Student: The target is a fungal BolA-like protein.

Target sequence: MPVAQSHLEAQIKSKLEAEHVEVTDTSNGCGQSFEVVIVSKLFAGKPLLSRHRMVNEALKDEISQIHAFSQKTFTPEQWAAQQQ

Starting minibinder sequence: SRKKKLKRFLKKLKKLLKEVKKYQGNITYMEFFNLAEKFMKGDDDSIMMSMIFAQANKGDYVKALKEAIKDVKKAINQ

Modelled complex:
């Protein structure tokens, strides 16, 4: 069963305490491939693969159902710097 | 030193590329993540790793790793 974009967004916000989430279905709406941007204070002090592990554990049921998944993780400070 | 860290990172990228190639273009995100965690531990907080994962949603991890290796070699030699 394909993963709903709105479900993925809600899970990210609640489980990762994200203050900003962007979810893009890169499979033209088929729910098979997603890009996510996640901004959370929980990523502070964590290297990239630790951040990926946190996300992968929080979303394990959803990620197991999709083929392609891309995540970009930011602290709020990193996100603000990115917007310049 | 910066060059020593880059040379260590380059060695790890080459090992990772060798393993990813075994999937012959059929690697999933979780398979790639598991390999990256195994081979890149300790060197994964870099802009280069972020760029590799960003290219991953286009499905061509081999191309992304080859470009990263090229860029690291260039950085070592500057």
């Amino acid at each position: 069963m394909p993963v709903a974009q709105s479900h993925l967004e809600a899970q990210i916000k609640s489980k990762l305490e994200a203050e900003h989430v962007e979810v893009t279905d890169t499979s033209n709406g088929c729910g098979q491939s997603f890009e996510v941007v996640i901004v959370s204070k929980l990523f502070a002090g964590k290297p990239l693969l630790s951040r990926h592990r946190m996300v992968n554990e929080a979303l394990k049921d959803e990620i197991s159902q999709i083929h392609a998944f891309s995540q970009k993780t930011f602290t709020p400070e990193q996100w603000a710097a990115q917007q310049q | 030193s910066r060059k020593k860290k880059l040379k260590r990172f380059l060695k790890k990228l080459k090992k990772l590329l060798k393993e990813v190639k075994k999937y012959q273009g059929n690697i999933t995100y979780m398979e790639f993540f598991n390999l990256a965690e195994k081979f890149m531990k300790g060197d994964d907080d870099s802009i280069m790793m972020s760029m590799i994962f960003a290219q991953a949603n286009k499905g061509d991890y081999v191309k992304a790793l080859k470009e990263a290796i090229k860029d690291v070699k260039k950085a070592i030699n500057q």

All structures and binding outcomes here are computed predictions, not measurements.

My colleague expects the binder changes D44S and S50R to weaken binding. Do you agree?

Tutor: No, predicted binding is comparable. Both lie in helix 3, and the binder finds no reliable placement on the target with or without them. The starting design remains the parent sequence.

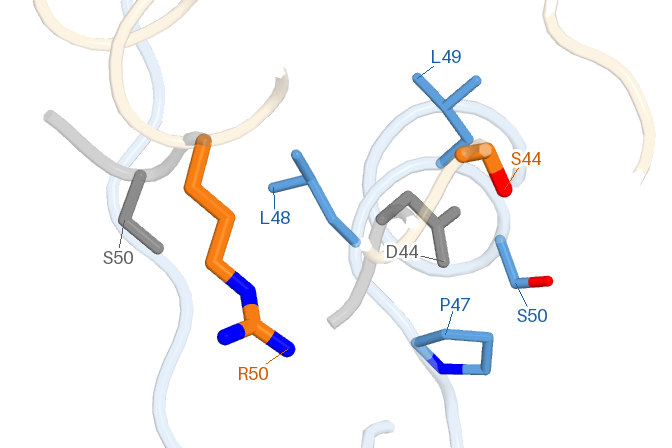
D44S and S50R with target Pro47, Leu48, Leu49 and Ser50, showing old side chains in gray, new ones in orange and target residues in blue. Here and below, any dashes link polar atoms that lie close in one sampled model; the text counts only contacts that most of the models share.

Student: Do Y29H, D45Y and F53Y leave predicted affinity intact?

Tutor: No, it drops. These changes alter aromatic groups in helices 2 and 3, but neither design docks convincingly, so contacts cannot explain the loss.

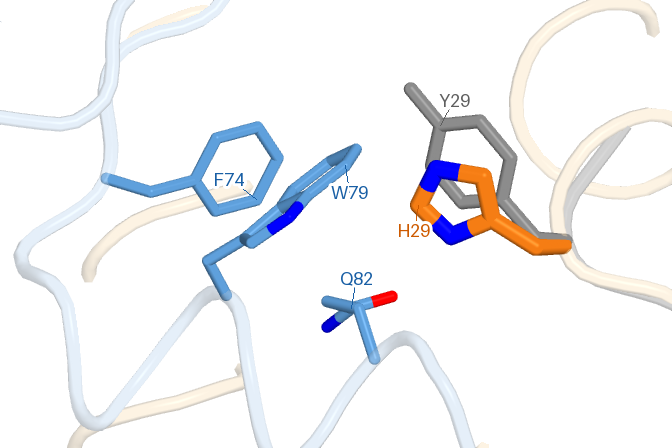
Y29H with target Phe74, Trp79 and Gln82, the old binder overlaid on the new pose.

Student: Tell me whether the candidate with L16M and T28L gains or loses affinity.

Tutor: It gains predicted affinity and becomes the parent sequence. The binder now has a defined placement, with its loop residue Leu28 against target Gln65 and His67. Binder Met16, in helix 1, makes no lasting contact, so the larger, nonpolar leucine is the likelier contributor, though the two changes come together.

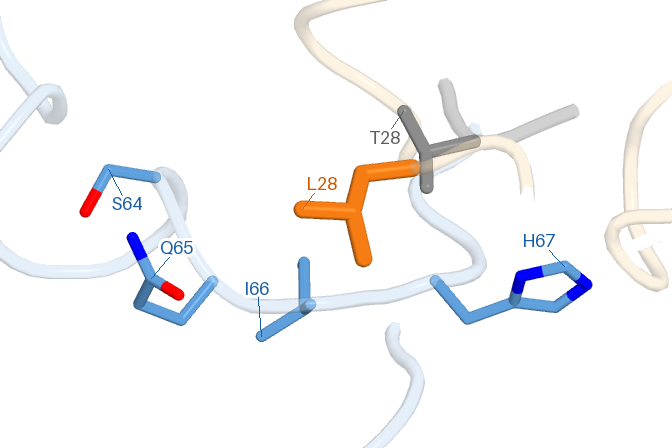
T28L with target Ser64, Gln65, Ile66 and His67.

Student: Summarise the binding consequence of L28A with E37M.

Tutor: Reduced binding is predicted, and the placement becomes uncertain. Alanine shortens the side chain resting on target Gln65 and His67, while methionine cannot make the salt bridge from binder Glu37, in helix 2, to target Arg53. Either loss could matter.

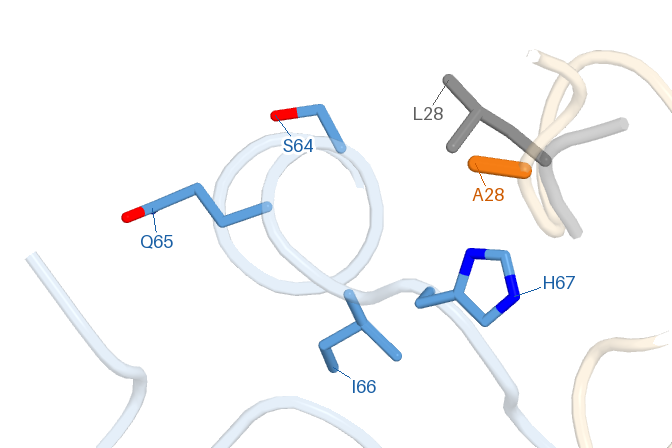
L28A with target Ser64, Gln65, Ile66 and His67.

Student: Would E37L with M49Y bind better or worse than the parent sequence?

Tutor: Better, by prediction, and both carry forward. In helix 3, binder Met49 only grazes target Leu48, whereas tyrosine covers target Leu48, Leu49 and His52 and hydrogen-bonds to that histidine. Binder Leu37 trades the salt bridge for light contact with target Leu49 and Arg53, so that charge pair appears dispensable.

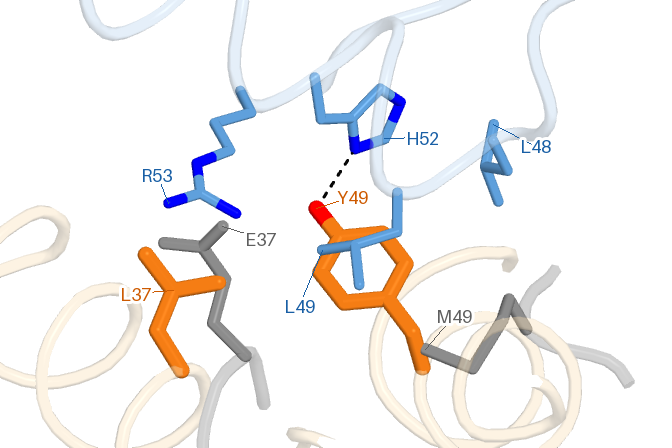
M49Y and E37L with target Leu48, Leu49, His52 and Arg53.

Student: My colleague expects poorer binding from S46E with Y49M. Is that so?

Tutor: Yes, the prediction agrees. In helix 3, binder Ser46 only brushes the target, while Glu46 lies against target Pro47, Leu48 and Leu49 and hydrogen-bonds to both leucines' backbones. But binder Met49 keeps only target Leu49 among the tyrosine's partners, which may outweigh those gains.

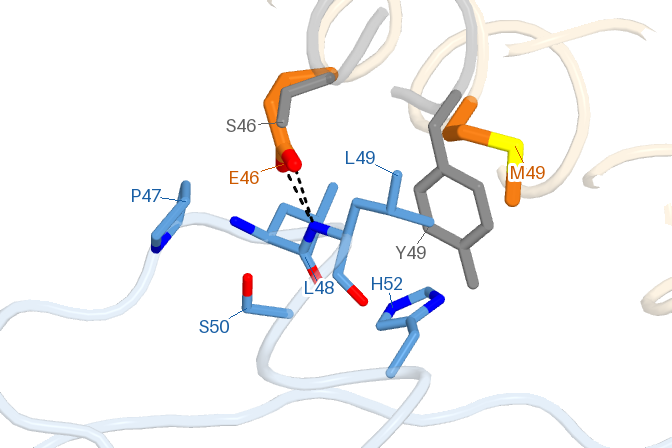
S46E and Y49M with target Pro47, Leu48, Leu49 and His52.

Student: Is affinity preserved with I47V and Y49M?

Tutor: No, computed affinity drops. Binder position 47, in helix 3, has no stable contact either way, and methionine again gives up target Leu48 and His52. Being shared with the previous candidate, Y49M is the likelier cause.

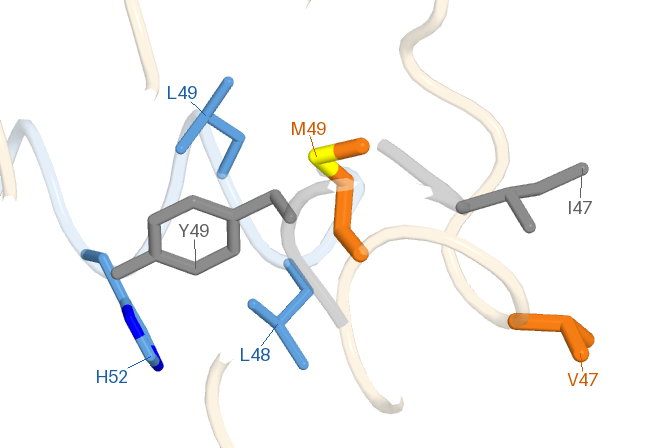
Y49M and I47V with target Leu48, Leu49 and His52.

Student: Does Y49F with A56R gain or lose affinity?

Tutor: It loses a great deal of predicted affinity. Phenylalanine lacks tyrosine's hydrogen-bonding hydroxyl, and its ring also leaves target Leu48, Leu49 and His52. Further along helix 3, bulky Arg56 loses alanine's light touch on target Ser70, and binder Tyr29 loses its backbone bond to target His67. Either change could be responsible.

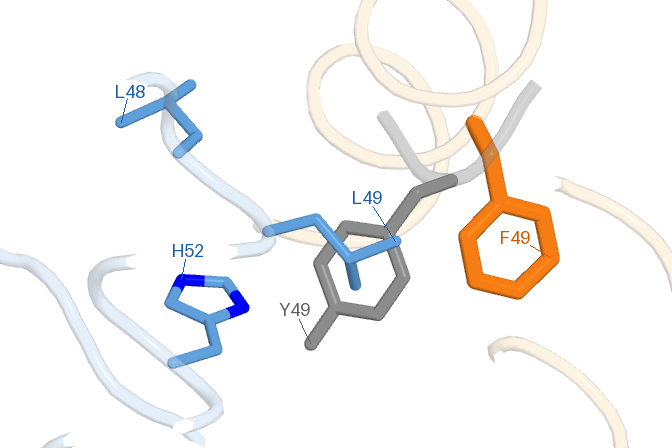
Y49F with target Leu48, Leu49 and His52.

Student: Sum up what F33Q and L37Q do to binding.

Tutor: They reduce modelled binding. Binder Phe33, in helix 2, spans target Leu49, His52, Arg53 and Asn56, but glutamine just reaches Asn56. Binder Gln37 only skims target Arg53, and binder Tyr49 lets go of target Leu48 and His52. Flexible polar side chains seem to replace this nonpolar packing poorly.

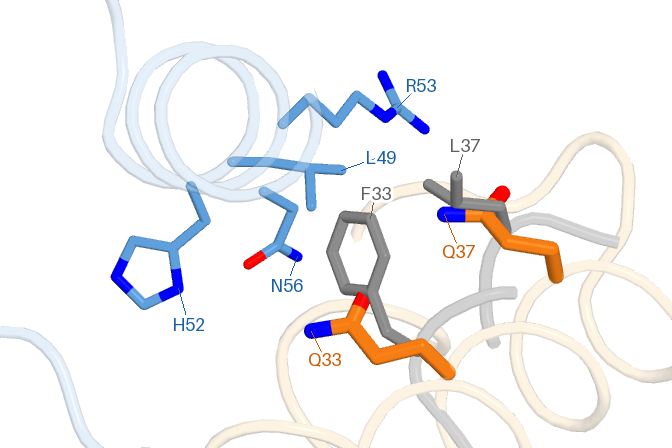
F33Q and L37Q with target Leu49, His52, Arg53 and Asn56.

Student: Would K58E with Y61F bind better or worse?

Tutor: About the same in the prediction, so the parent sequence stays. Binder loop position 58 grazes target Ala68 with either charge. In helix 4, Phe61 cannot make tyrosine's hydrogen bond to the backbone of target His67, and binder Tyr29 also loses its bond there. The contacts do not explain why this is tolerated.

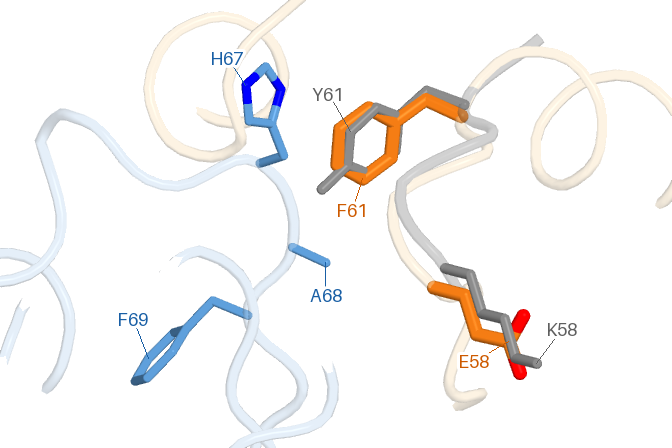
Y61F and K58E with target His67, Ala68 and Phe69.

Student: My colleague predicts that I47V with Y49V binds more poorly. What is your opinion?

Tutor: It is predicted to bind more strongly, and becomes the parent sequence. Binder Val49 gives up target His52 but keeps Leu48 and Leu49, while binder Leu37, Asp44 and Ser46 gain packing. Binder Val47 makes no persistent contact. The earlier candidate with I47V and Y49M differs only at position 49, so valine outperforms methionine there, perhaps because its compact shape lets neighbours settle closer.

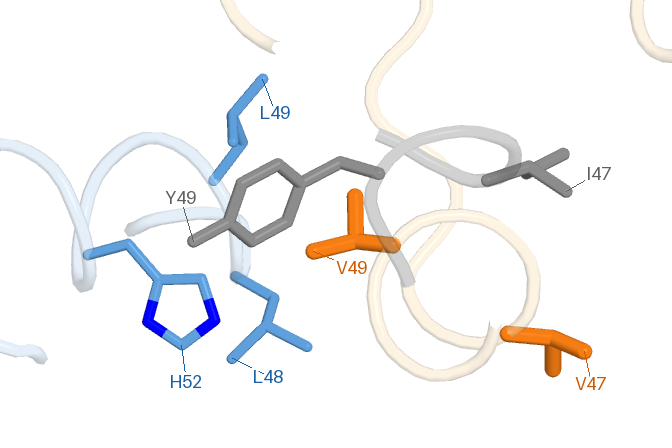
Y49V and I47V with target Leu48, Leu49 and His52.

Student: Do L28T and V49M leave affinity intact?

Tutor: No, predicted affinity falls sharply, and no dependable placement remains. This removes binder Leu28 from target Gln65 and His67, and binder Val49 from target Leu48 and Leu49. Both reversions plausibly hurt.

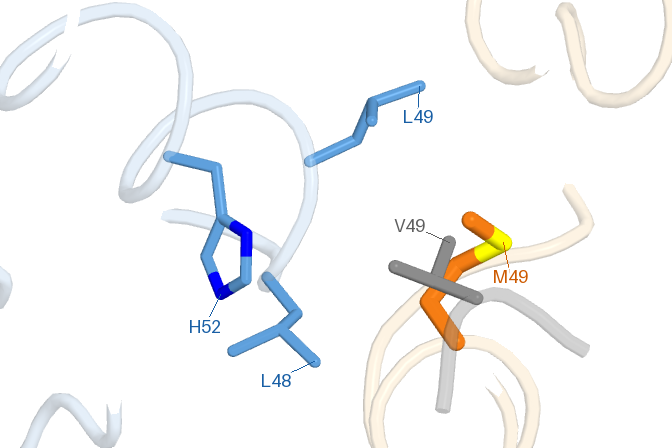
V49M with target Leu48, Leu49 and His52.

Student: Tell me whether I27V with N57Q gains or loses affinity.

Tutor: It loses heavily in the prediction. Binder loop position 27 keeps its backbone hydrogen bond to target His67. In helix 3, the longer Gln57 loses asparagine's light contacts with target Thr26 and Glu35, and binder Ala56 loses its backbone bond to target Phe69. Disturbed backbone pairing may explain why such conservative changes cost so much.

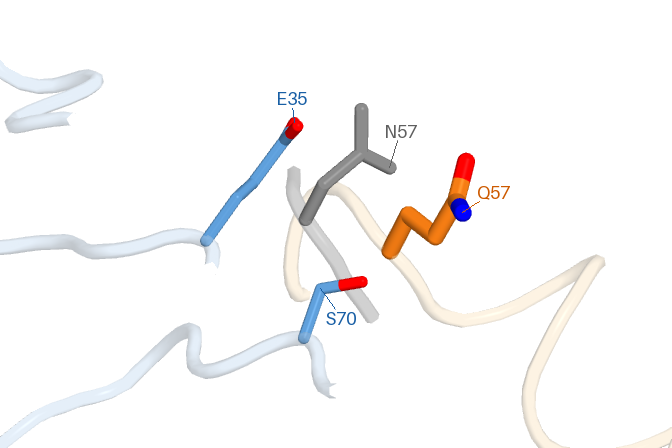
N57Q with target Glu35 and Ser70.

Student: Summarise the effect of F33I with D44L.

Tutor: Greatly reduced predicted binding, without a credible docking. Branched isoleucine replaces the ring lying on target His52, Arg53 and Asn56. Binder Asp44 sits against target Pro47 and Leu49 and hydrogen-bonds to the latter's backbone, which a leucine side chain cannot do. The two effects cannot be separated.

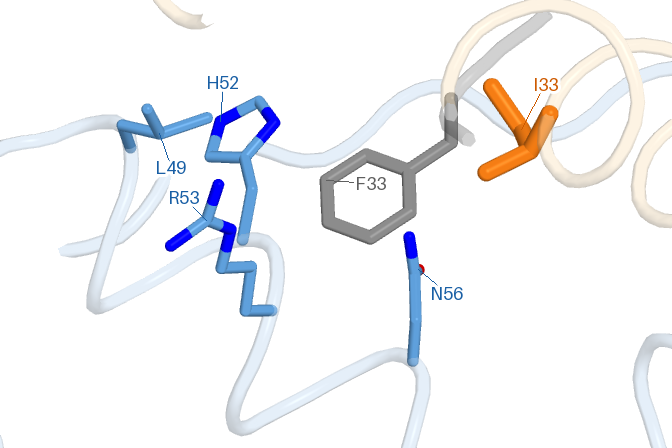
F33I with target Leu49, His52, Arg53 and Asn56.

Student: Would K12R, F33S and F53Y bind better or worse than the parent sequence?

Tutor: Better, as modelled, and all three carry forward. Binder Ser33 replaces ring packing with hydrogen bonds to target His52 and Asn56. Binder Tyr53 loses phenylalanine's contact with target His52, and position 12, in helix 1, stays out of contact. The binder shifts, bringing its Leu28 onto target Ile66 and its Tyr29 into backbone pairing with target His67. Small serine may permit that shift, but it is not tested alone.

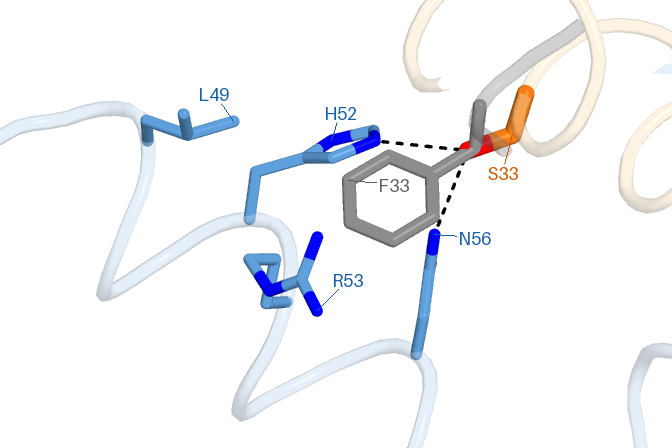
F33S with target Leu49, His52, Arg53 and Asn56.

Student: Is my colleague justified in expecting weaker binding from L28M, Y29S and K58F?

Tutor: Yes, predicted binding is far weaker, with no settled placement. Binder Tyr29, in helix 2, nestles against target Asn56, Ile63, Ala68 and Phe69 and hydrogen-bonds to Asn56 and Gln71. Serine is probably too short to substitute, although replacing binder Leu28 or the lightly engaged Lys58 may also contribute.

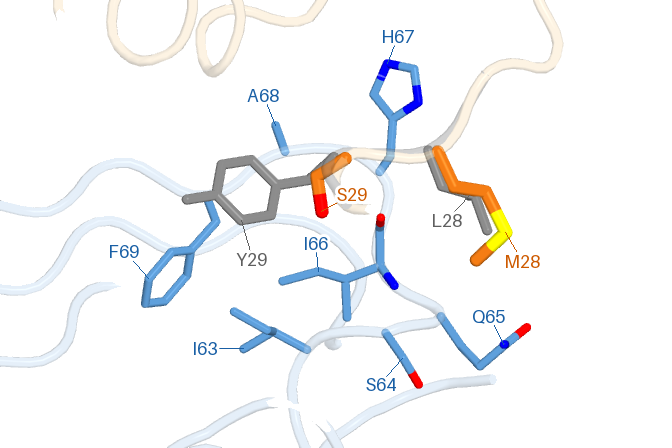
Y29S and L28M with target Ile63, Gln65, Ile66, Ala68 and Phe69, the candidate overlaid on the earlier design's pose.

Student: Does affinity hold with L28T and F39V?

Tutor: No, computed affinity drops. Binder Thr28 still meets target Gln65 but misses Ile66, and binder Ile27 loses its backbone bond to target His67. Binder position 39, in helix 2, has no regular contact either way, which points toward threonine's shorter reach without excluding an effect on folding.

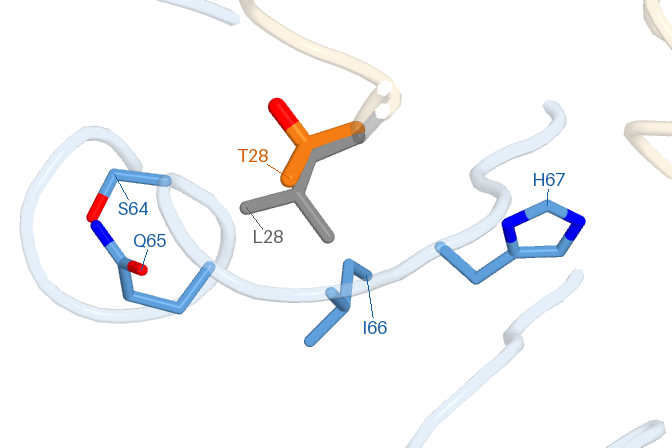
L28T with target Ser64, Gln65, Ile66 and His67.

Student: Is affinity gained or lost with I27K and Y29Q?

Tutor: Much predicted affinity is lost, along with any clear placement. Glutamine can hydrogen-bond but offers no ring to target Ile63, Ala68 and Phe69. Lysine adds charge where the binder's backbone meets target His67. Either could unsettle this segment.

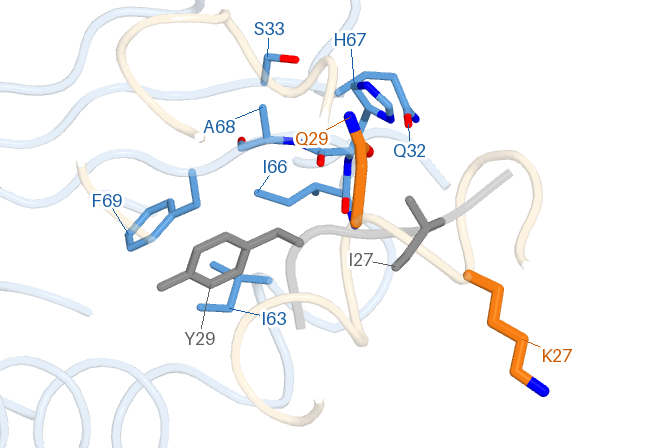
Y29Q and I27K with target Ile63, Ile66, His67, Ala68 and Phe69, the candidate overlaid on the earlier design's pose.

Student: What is the binding consequence of L28T with Q55E?

Tutor: Greatly reduced binding is predicted. Threonine again misses target Ile66. In helix 3, binder Glu55 still touches target Ser70, but the hydrogen bond that glutamine makes there moves to target His52, which loses its bond to binder Ser33. The drop exceeds that for L28T with F39V, suggesting that the acid adds a cost by rearranging this polar network.

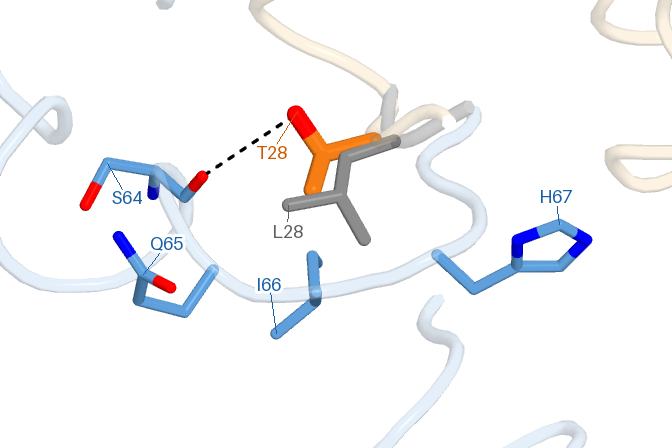
L28T with target Ser64, Gln65, Ile66 and His67.

Student: Which design comes out best overall?

Tutor: The candidate that introduces K12R, F33S and F53Y, also carrying L16M, T28L, E37L, I47V and M49V relative to the start. It is predicted to bind far better than the starting design, with a confidently modelled interface.

Final sequence: SRKKKLKRFLKRLKKMLKEVKKYQGNILYMEFSNLALKFMKGDDDSVMVSMIYAQANKGDYVKALKEAIKDVKKAINQ

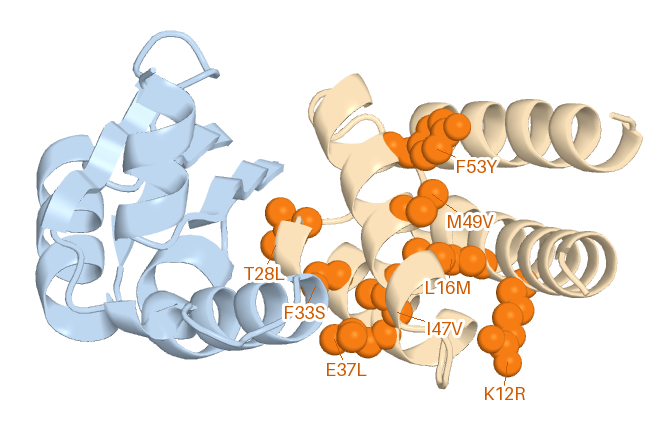
The final complex, with the target pale blue, the binder pale orange and side chains that differ from the start as orange spheres.

Student: What does this target want from a binder?

Tutor: The predictions favor binder Ile27, Leu28 and Tyr29 running along target Gln65 to Phe69, combining backbone hydrogen bonds with leucine packing and a ring that carries a hydroxyl. Binder Gly59 and Tyr61 also bond to target His67, and binder Met30 rests on target Asn56, Ile63 and Ser64.

Around target Leu48, Leu49 and His52, they favor nonpolar cover, finally supplied by binder Val47, Met48 and Met51. Valine beats methionine at binder position 49, though it is not among the final contacts. Neutral polar groups suit the neighbouring surface: binder Ser33 bonds to target His52 and Asn56, and binder Gln55 to target Ser70. Binder Leu37 serves against target Arg53 without a salt bridge.

On the binder, the predictions discourage shortening Leu28, removing the Tyr29 ring, making position 55 acidic or disturbing the backbone pairing near positions 27 and 56. Each caution is an inference from candidates carrying several changes.